Scientist: The target is a DUF5666 domain-containing protein from an unclassified Butyrivibrio, possibly just one domain of it: MIICGRVEGKIIVADNTVMYNVLQGQEKHHVRSVGRQAAKDAIFLREGQSIEVQGSTEDKMLLAQESKIDIRRIKSGE

The starting antibody Fv is: VH: QVQLPESGPRLVKPSETLSLTCSVSGESISSGFQLFTWIRQHPGKGLEWIGNILNFEDTNYSPSLKTRLTISIDTSKNQFYLRLNSATAADTAVYYCARGKAKEGKEIGERDGLKVWGQGTTVTVSS VL: DIVMTQSPLSLPVTPGEPASISCRSSQSLLSSSGNAHLDWYLQKPGQSPQLLIYLVSNRASGVPDRFSGSGSGTYFTLKISRVEAEDVGVYYCMQIFNGMFTFGQGTKVEIK

Predicted starting complex, target first:
């Protein structure tokens, strides 16, 4: 499953886990990362950042396996 | 409290590998989520980012150096390393290591940029 | 990819007067919430760089409140409300984008 949107709200770093929300249109996705991906998220992720998250759905949450941050908006002048 | 002394040869011959060590004291490099960074400064010039490594071993490299660059970490020695292959005179600089650490919690703004820096070590690439 | 351009590159100051340094990114850093990965560093003569401001406007521990950061989009400013002699050195803005860091050229602040 892949989602694209913006990080909305606070990013929580606790117990070697990172949790955050991604707003895609009007749909809010709850995302969790662990291990290597959590390390990247804890250091580089911030609120409002454009993001693409690939992962598996688990209990209405997306377990992030990979993410791409700072997605460029080249063609629309955004 | 946390300290990051840089060490390694101060003179490197052209075409050889520039190798530096950053020794971390005062905290385990396996603790939490940490980012270790190499930065250099050419004589009379500004700061240039070389690359970084997470304590979980993911790396990012400056595009201009990427083909010659390796950054690695050894948690058992509490050290991280810089290797820059095929050195030239253009690599002559002061080399710094620096560290940032993610703070646990729910509050925005808890990340402190690169808060801890080494004292710097001068490396000269010359015949 | 990203170029950070500082202005001015040299800033002679009189103690007690305000000072302002700008930093412009070749690409937008602004999120909708206003948080951006933009830091400010000071390198005093003969010293390693030190963090002043992180995430646009947050002062690092121990940094006096005469230092403030602001900005959004492509344009960011560091202000010193009343310059002191100890504030001399080279100021760098630094952006994080896609895990990569880019420093501005530096602004040398010195006493007139």
């Amino acid at each position: 499953m892949i989602i694209c949107g913006r990080v909305e709200g606070k990013i929580i770093v606790a117990d070697n886990t990172v949790m955050y929300n991604v707003l895609q249109g009007q749909e809010k996705h709850h995302v969790r990362s662990v291990g290597r991906q959590a390390a990247k998220d804890a250091i580089f992720l911030r609120e409002g950042q454009s993001i693409e998250v690939q992962g598996s759905t688990e209990d209405k949450m997306l377990l992030a396996q990979e993410s791409k941050i700072d997605i460029r908006r080249i063609k629309s002048g955004e | 409290q946390v300290q990051l002394p840089e060490s390694g040869p101060r003179l490197v011959k052209p075409s050889e590998t520039l190798s530096l060590t950053c020794s971390v004291s005062g905290e385990s490099i396996s603790s939490g989520f940490q980012l270790f960074t190499w930065i250099r400064q050419h004589p009379g010039k500004g700061l240039e980012w070389i690359g970084n490594i997470l304590n979980f071993e993911d790396t990012n490299y400056s595009p201009s150096l990427k083909t010659r660059l390796t950054i690695s970490i050894d948690t058992s020695k509490n050290q991280f390393y810089l290797r820059l292959n095929s050195a030239t005179a253009a690599d002559t600089a002061v080399y710094y290591c620096a560290r940032g650490k993610a703070k646990e919690g729910k509050e925005i703004g808890e990340r402190d940029g690169l808060k801890v820096w080494g004292q710097g070590t001068t490396v000269t690439v010359s015949s | 990819d990203i170029v950070m351009t500082q202005s001015p590159l040299s800033l002679p100051v009189t103690p007690g007067e305000p000072a302002s340094i700008s930093c412009r990114s070749s690409q937008s850093l602004l999120s909708s919430s206003g948080n951006a990965h933009l830091d400010w560093y000071l390198q005093k003569p003969g010293q390693s760089p030190q963090l002043l401001i992180y995430l646009v406007s947050n002062r690092a521990s121990g940094v006096p409140d005469r230092f403030s950061g602001s900005g959004s989009g492509t344009y960011f400013t560091l202000k010193i409300s009343r310059v002191e002699a100890e504030d001399v050195g080279v100021y760098y803005c630094m952006q994080i984008f896609n895990g990569m860091f880019t420093f501005g050229q530096g602004t040398k602040v010195e006493i007139k």

Where does it sit?

Colleague: Heavy-chain loops cover the target's helical stretch from R36 to F44 and reach strand residue V13, while light-chain loops meet F44, R46, E47 and D70. Every structure and outcome here is computed, not measured. Numbering is sequential along each chain, and residues without a chain label are the target's.

Scientist: Is binding worse or better with heavy-chain G105→M + light-chain N98→W?

Colleague: Worse, by prediction. The methionine keeps glycine's backbone hydrogen bond to V13. The tryptophan reaches F44, L45 and I69, but asparagine's backbone bond to D70 disappears, as does light-chain F97's contact there. The added hydrophobic surface apparently doesn't compensate.

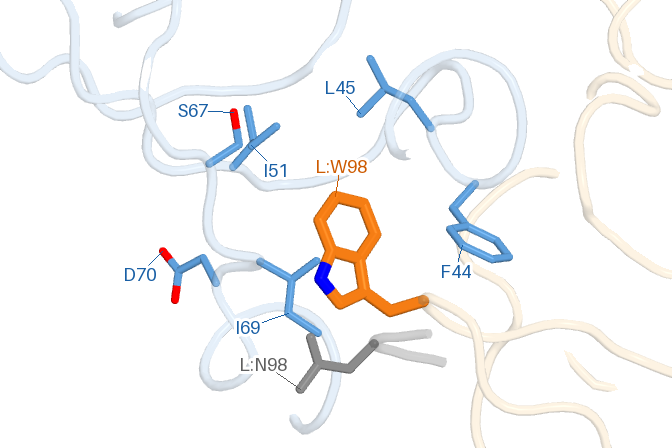
Light-chain N98→W near F44, L45, I69 and D70, with the old side chain gray, the new orange and target residues blue. Throughout, dashed lines are the polar contacts of just the one model drawn; the text counts only contacts that most of the models share.

Scientist: Which way does heavy-chain L35→H + heavy-chain L54→Y + light-chain N35→Y shift affinity?

Colleague: Sharply downward in the prediction, with no reliable placement of the antibody. Both leucines lay against I43 and F44, while the asparagine had no lasting contact. Bulkier, more polar rings may fit that hydrophobic patch poorly, though no single substitution can be blamed.

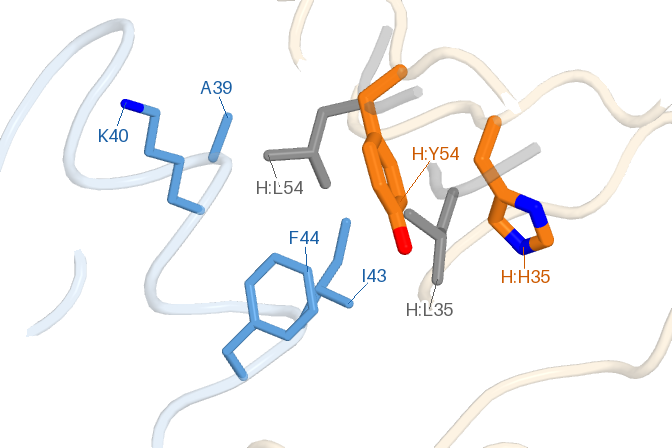
Heavy-chain L54→Y and L35→H beside A39, K40, I43 and F44.

Scientist: Does heavy-chain A102→T + heavy-chain G105→A + light-chain N98→T improve on the reference, our best design so far?

Colleague: No, it's a predicted step backward. Heavy-chain T102 still meets A42, but heavy-chain A105 loses the V13 backbone bond, and light-chain T98 only grazes D70. Those lost hydrogen bonds are a plausible cause.

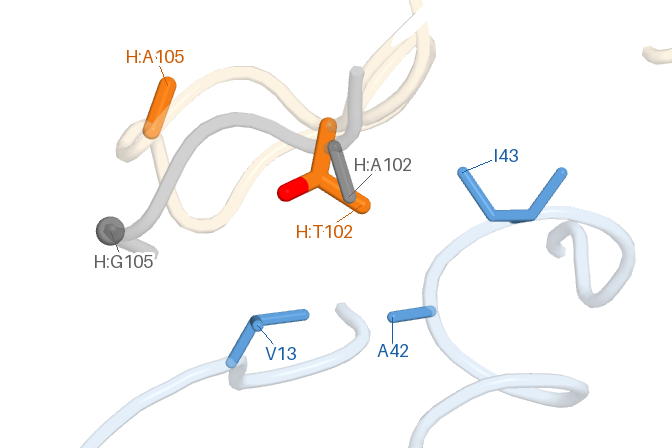
Heavy-chain A102→T and G105→A near V13, A42 and I43.

Scientist: Is light-chain N35→G neutral?

Colleague: Yes, it's modelled as neutral. The asparagine had no lasting contact, and glycine merely brushes R46, E47 and Q49. Light-chain H37 gains a hydrogen bond to R46 without evident benefit, so the reference stays.

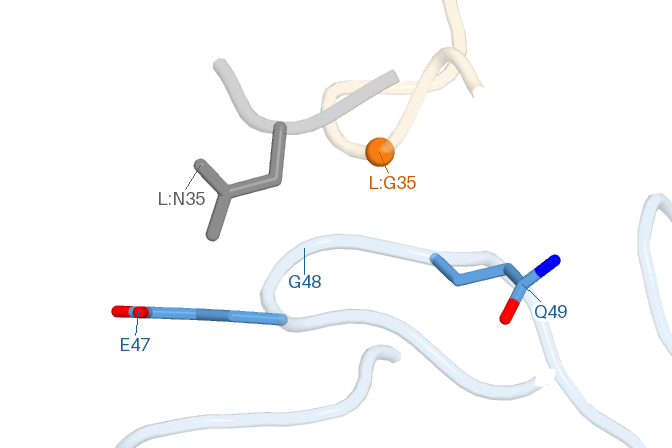
Light-chain N35→G near E47, G48 and Q49, with the old binder overlaid on the new pose.

Scientist: Worse or better with light-chain L30→E + light-chain G99→E?

Colleague: Better, as predicted, and this variant becomes the reference. Where glycine hardly reached F44, light-chain E99 lies against F44 and I69 and forms a salt bridge with K40. Light-chain E30 grazes R72, where leucine had no stable contact. Acids plausibly suit these basic surroundings, but neither is tested alone.

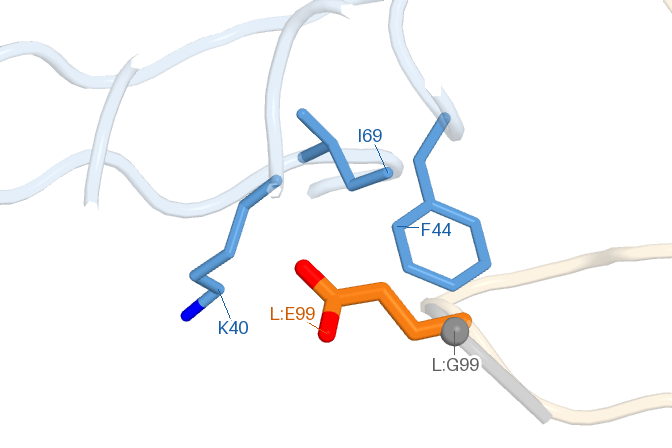
Light-chain G99→E with K40, F44 and I69.

Scientist: Where does heavy-chain F33→Y move affinity?

Colleague: Probably nowhere, by prediction. This CDR-H1 ring keeps V13, A38, A39 and A42, trading contact with N16 for a hydrogen bond to the D15 backbone. Heavy-chain E104 also comes near D15, and repulsion between the acids may offset the gain. The reference keeps phenylalanine.

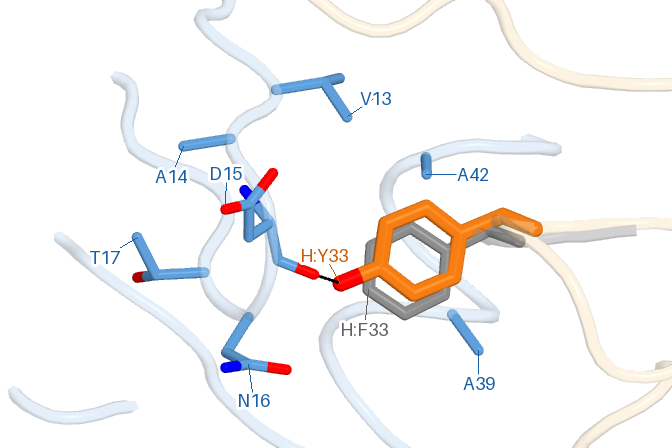
Heavy-chain F33→Y among V13, D15, N16, A39 and A42.

Scientist: Is heavy-chain F56→T an improvement?

Colleague: Yes, a predicted improvement, and the new reference. In CDR-H2, threonine retains R36 and A39 but gives up G35. Light-chain L55's contact with R46 and the light-chain E99 salt bridge also drop out, so the contacts don't explain the gain.

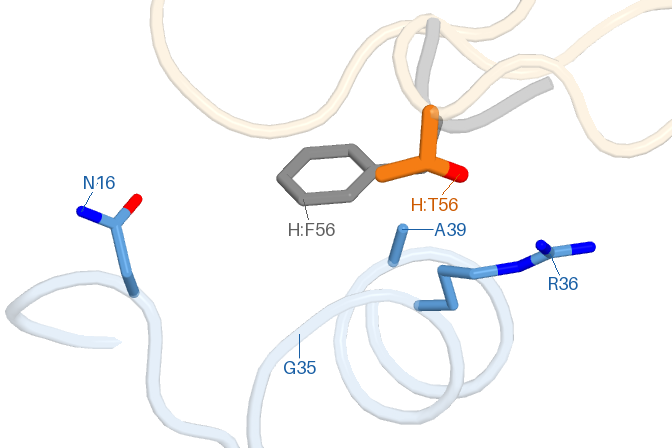
Heavy-chain F56→T beside G35, R36 and A39.

Scientist: Is light-chain F101→D a neutral change?

Colleague: No, it's predicted to be severely detrimental. Phenylalanine only skimmed F44, and aspartate makes no lasting contact. Yet heavy-chain L35 and light-chain H37 lose interactions with F44, light-chain N35 loses its bond to R46, and heavy-chain R111 nears that like-charged arginine. Heavy-chain D58 gains a K40 salt bridge, evidently not enough. The ring may support the loops around F44.

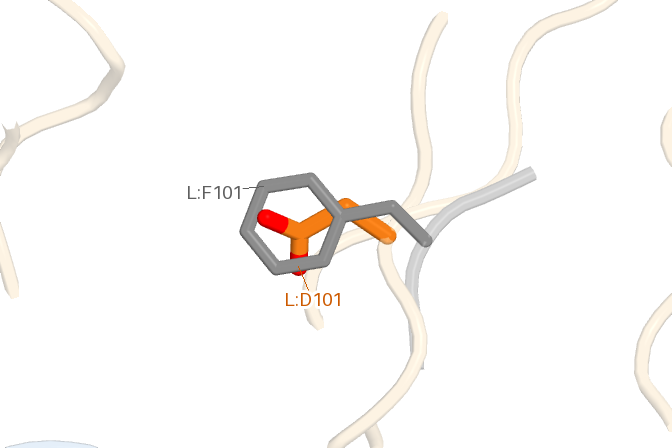
Light-chain F101→D, with the old binder overlaid on the new pose and no target residue close enough to draw.

Scientist: Is binding worse or better with light-chain S33→A?

Colleague: Neither; predicted binding is unchanged. Serine was only just touching G48 and alanine has no stable contact, so there seems little to lose. The reference stands.

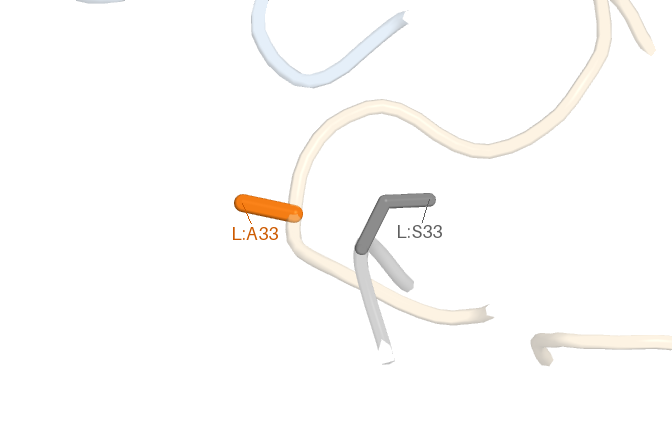
Light-chain S33→A, with the old binder overlaid on the new pose and no target residue within drawing range.

Scientist: Which way does affinity go with heavy-chain L35→R + light-chain S32→W?

Colleague: Steeply downward, the prediction says, and no dependable pose emerges. Arginine brings a long, charged side chain where leucine met I43 and F44, and tryptophan adds bulk where serine had no lasting contact. Either could be responsible.

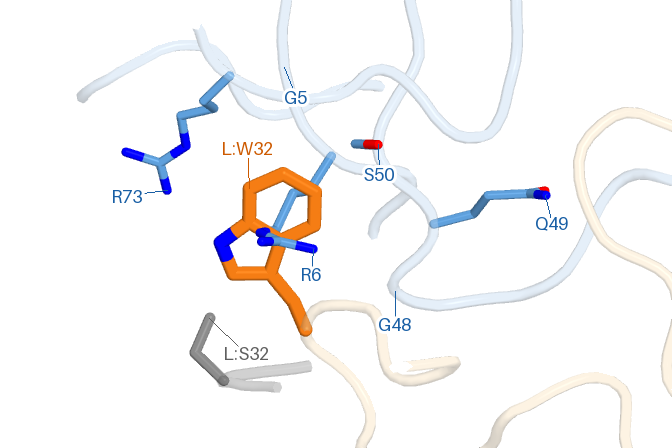
Light-chain S32→W near R6, Q49, S50 and R73, with the variant overlaid on the earlier design's pose.

Scientist: Does heavy-chain D58→W + heavy-chain K103→V + light-chain L29→Y beat the reference?

Colleague: No, it's modelled as a step backward. Tryptophan reaches F44 but forfeits aspartate's salt bridge to R36, while heavy-chain L35 and L54 both lose F44, and the latter I43 too. The ring may be crowding them out. Valine, like lysine, only grazes V13. Tyrosine's new hydrogen bond to R46 and the restored light-chain E99 salt bridge don't rescue the variant.

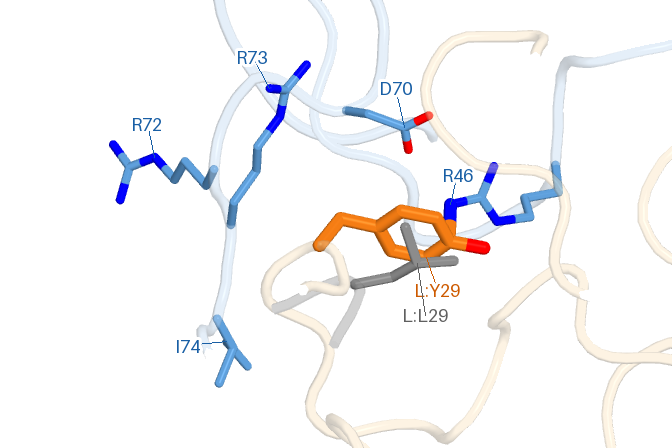
Light-chain L29→Y near R46, D70, R72 and R73.

Scientist: Is light-chain L29→V + light-chain A36→P + light-chain E99→G neutral?

Colleague: Yes, in the prediction, so the reference stays. Faint contacts with R46 vanish, as does light-chain N35's bond to it, and glycine hardly reaches F44. Meanwhile heavy-chain D58 pairs with K40, and light-chain E30 and S32 hydrogen-bond to S50 and G48 respectively. Gains and losses may cancel.

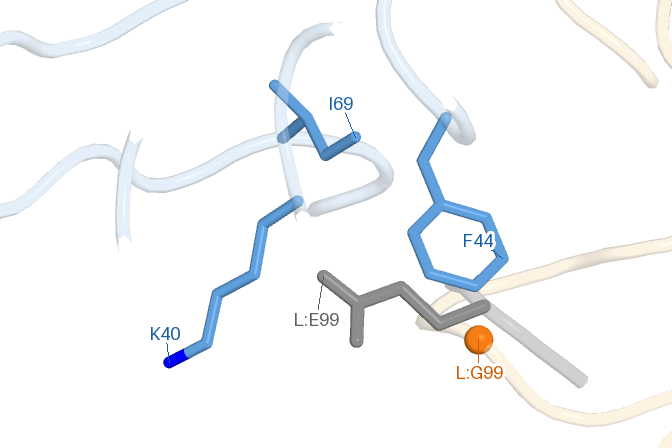
Light-chain E99→G beside K40, F44 and I69.

Scientist: Worse or better with heavy-chain F33→Y + heavy-chain D58→E + heavy-chain I108→N?

Colleague: Predicted to be better, and all three carry forward. Tyrosine keeps most of the ring contacts and hydrogen-bonds to the backbone of A14, N16 and T17. Glutamate preserves the R36 salt bridge and also lies along that side chain. Asparagine bonds to the I11 backbone, which isoleucine only brushed. Polar groups seem to suit this accessible backbone, but tyrosine alone was neutral earlier, so the gain may need its partners.

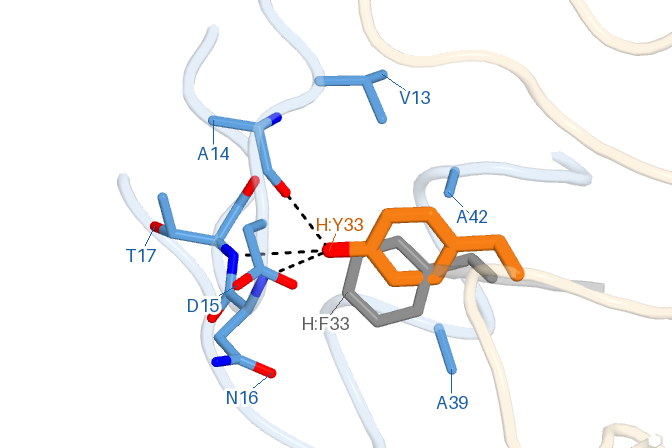
Heavy-chain F33→Y with V13, A14, N16, T17, A39 and A42.

Scientist: How does heavy-chain L35→N shift affinity?

Colleague: In neither direction, by prediction, so leucine stays. Asparagine keeps I43 and loses F44, which light-chain F101 now contacts, perhaps compensating. A compact polar residue is tolerated here, so if this position caused the earlier setbacks, size or charge is likelier than polarity alone.

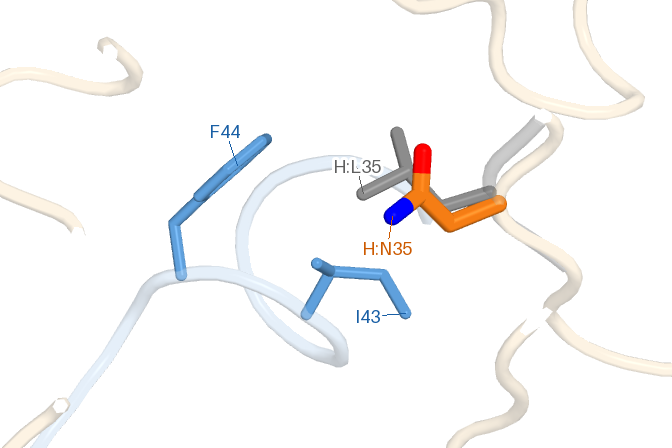
Heavy-chain L35→N beside I43 and F44.

Scientist: Is heavy-chain T56→Q an improvement?

Colleague: No, it's computed as roughly equal, and threonine stays. Glutamine keeps A39 but loses R36, including the backbone hydrogen bond. That bond appears dispensable.

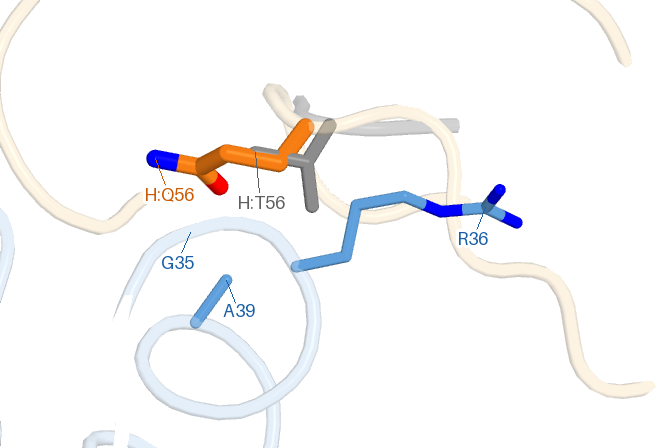
Heavy-chain T56→Q near G35, R36 and A39.

Scientist: Is heavy-chain L54→V neutral?

Colleague: Yes, predicted neutral, so it isn't kept. The shorter valine holds A39 and I43 but no longer reaches K40 or F44. Heavy-chain A102 picks up I43, possibly offsetting that.

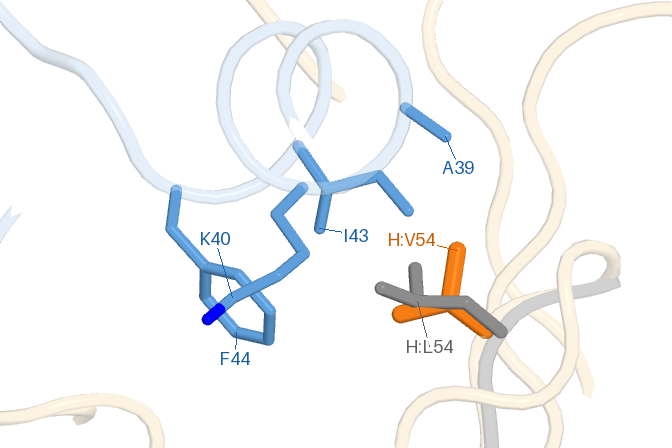
Heavy-chain L54→V with A39, K40, I43 and F44.

Scientist: Which design comes out best overall?

Colleague: The one carrying heavy-chain F33→Y + F56→T + D58→E + I108→N and light-chain L30→E + G99→E. It's predicted to bind far better than the start, with a confidently modelled interface: VH: QVQLPESGPRLVKPSETLSLTCSVSGESISSGYQLFTWIRQHPGKGLEWIGNILNTEETNYSPSLKTRLTISIDTSKNQFYLRLNSATAADTAVYYCARGKAKEGKENGERDGLKVWGQGTTVTVSS VL: DIVMTQSPLSLPVTPGEPASISCRSSQSLESSSGNAHLDWYLQKPGQSPQLLIYLVSNRASGVPDRFSGSGSGTYFTLKISRVEAEDVGVYYCMQIFNEMFTFGQGTKVEIK

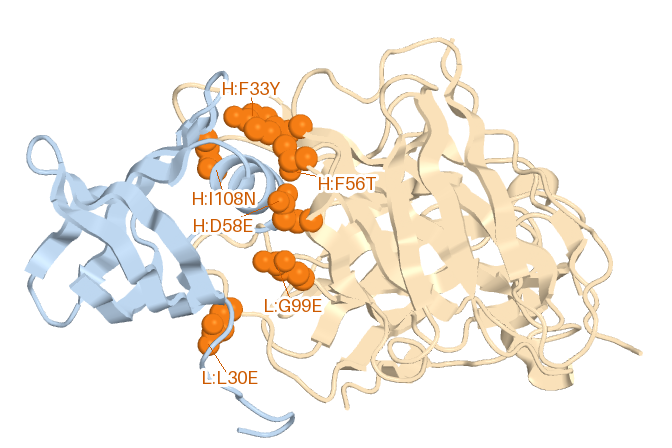
The whole final complex, with the target pale blue, the binder pale orange and side chains that differ from the start as orange spheres.

Scientist: So what does this target want from a binder?

Colleague: The predictions favor compact, mostly hydrophobic side chains around I43 and F44, at heavy-chain 35 and 54 and light-chain 96, with light-chain F101 retained nearby. They favor an aromatic ring at heavy-chain 33, over V13, A39 and A42, and threonine or glutamine rather than phenylalanine at heavy-chain 56.

Around that core, acids face basic residues in the final model: heavy-chain E58 pairs with R36, light-chain E30 with R6, and light-chain E99 with K40, although that last glutamate can be replaced in one combination. Hydrogen bonds secure the edges, from heavy-chain G105 to V13, heavy-chain N108 to I11, light-chain H37 to F44 and light-chain N98 to D70.

The clearest thing to avoid is aspartate at light-chain 101. On evidence from combined substitutions, the predictions also disfavor large rings or arginine crowding the I43 and F44 patch, and changes that break the backbone bonds to V13 and D70.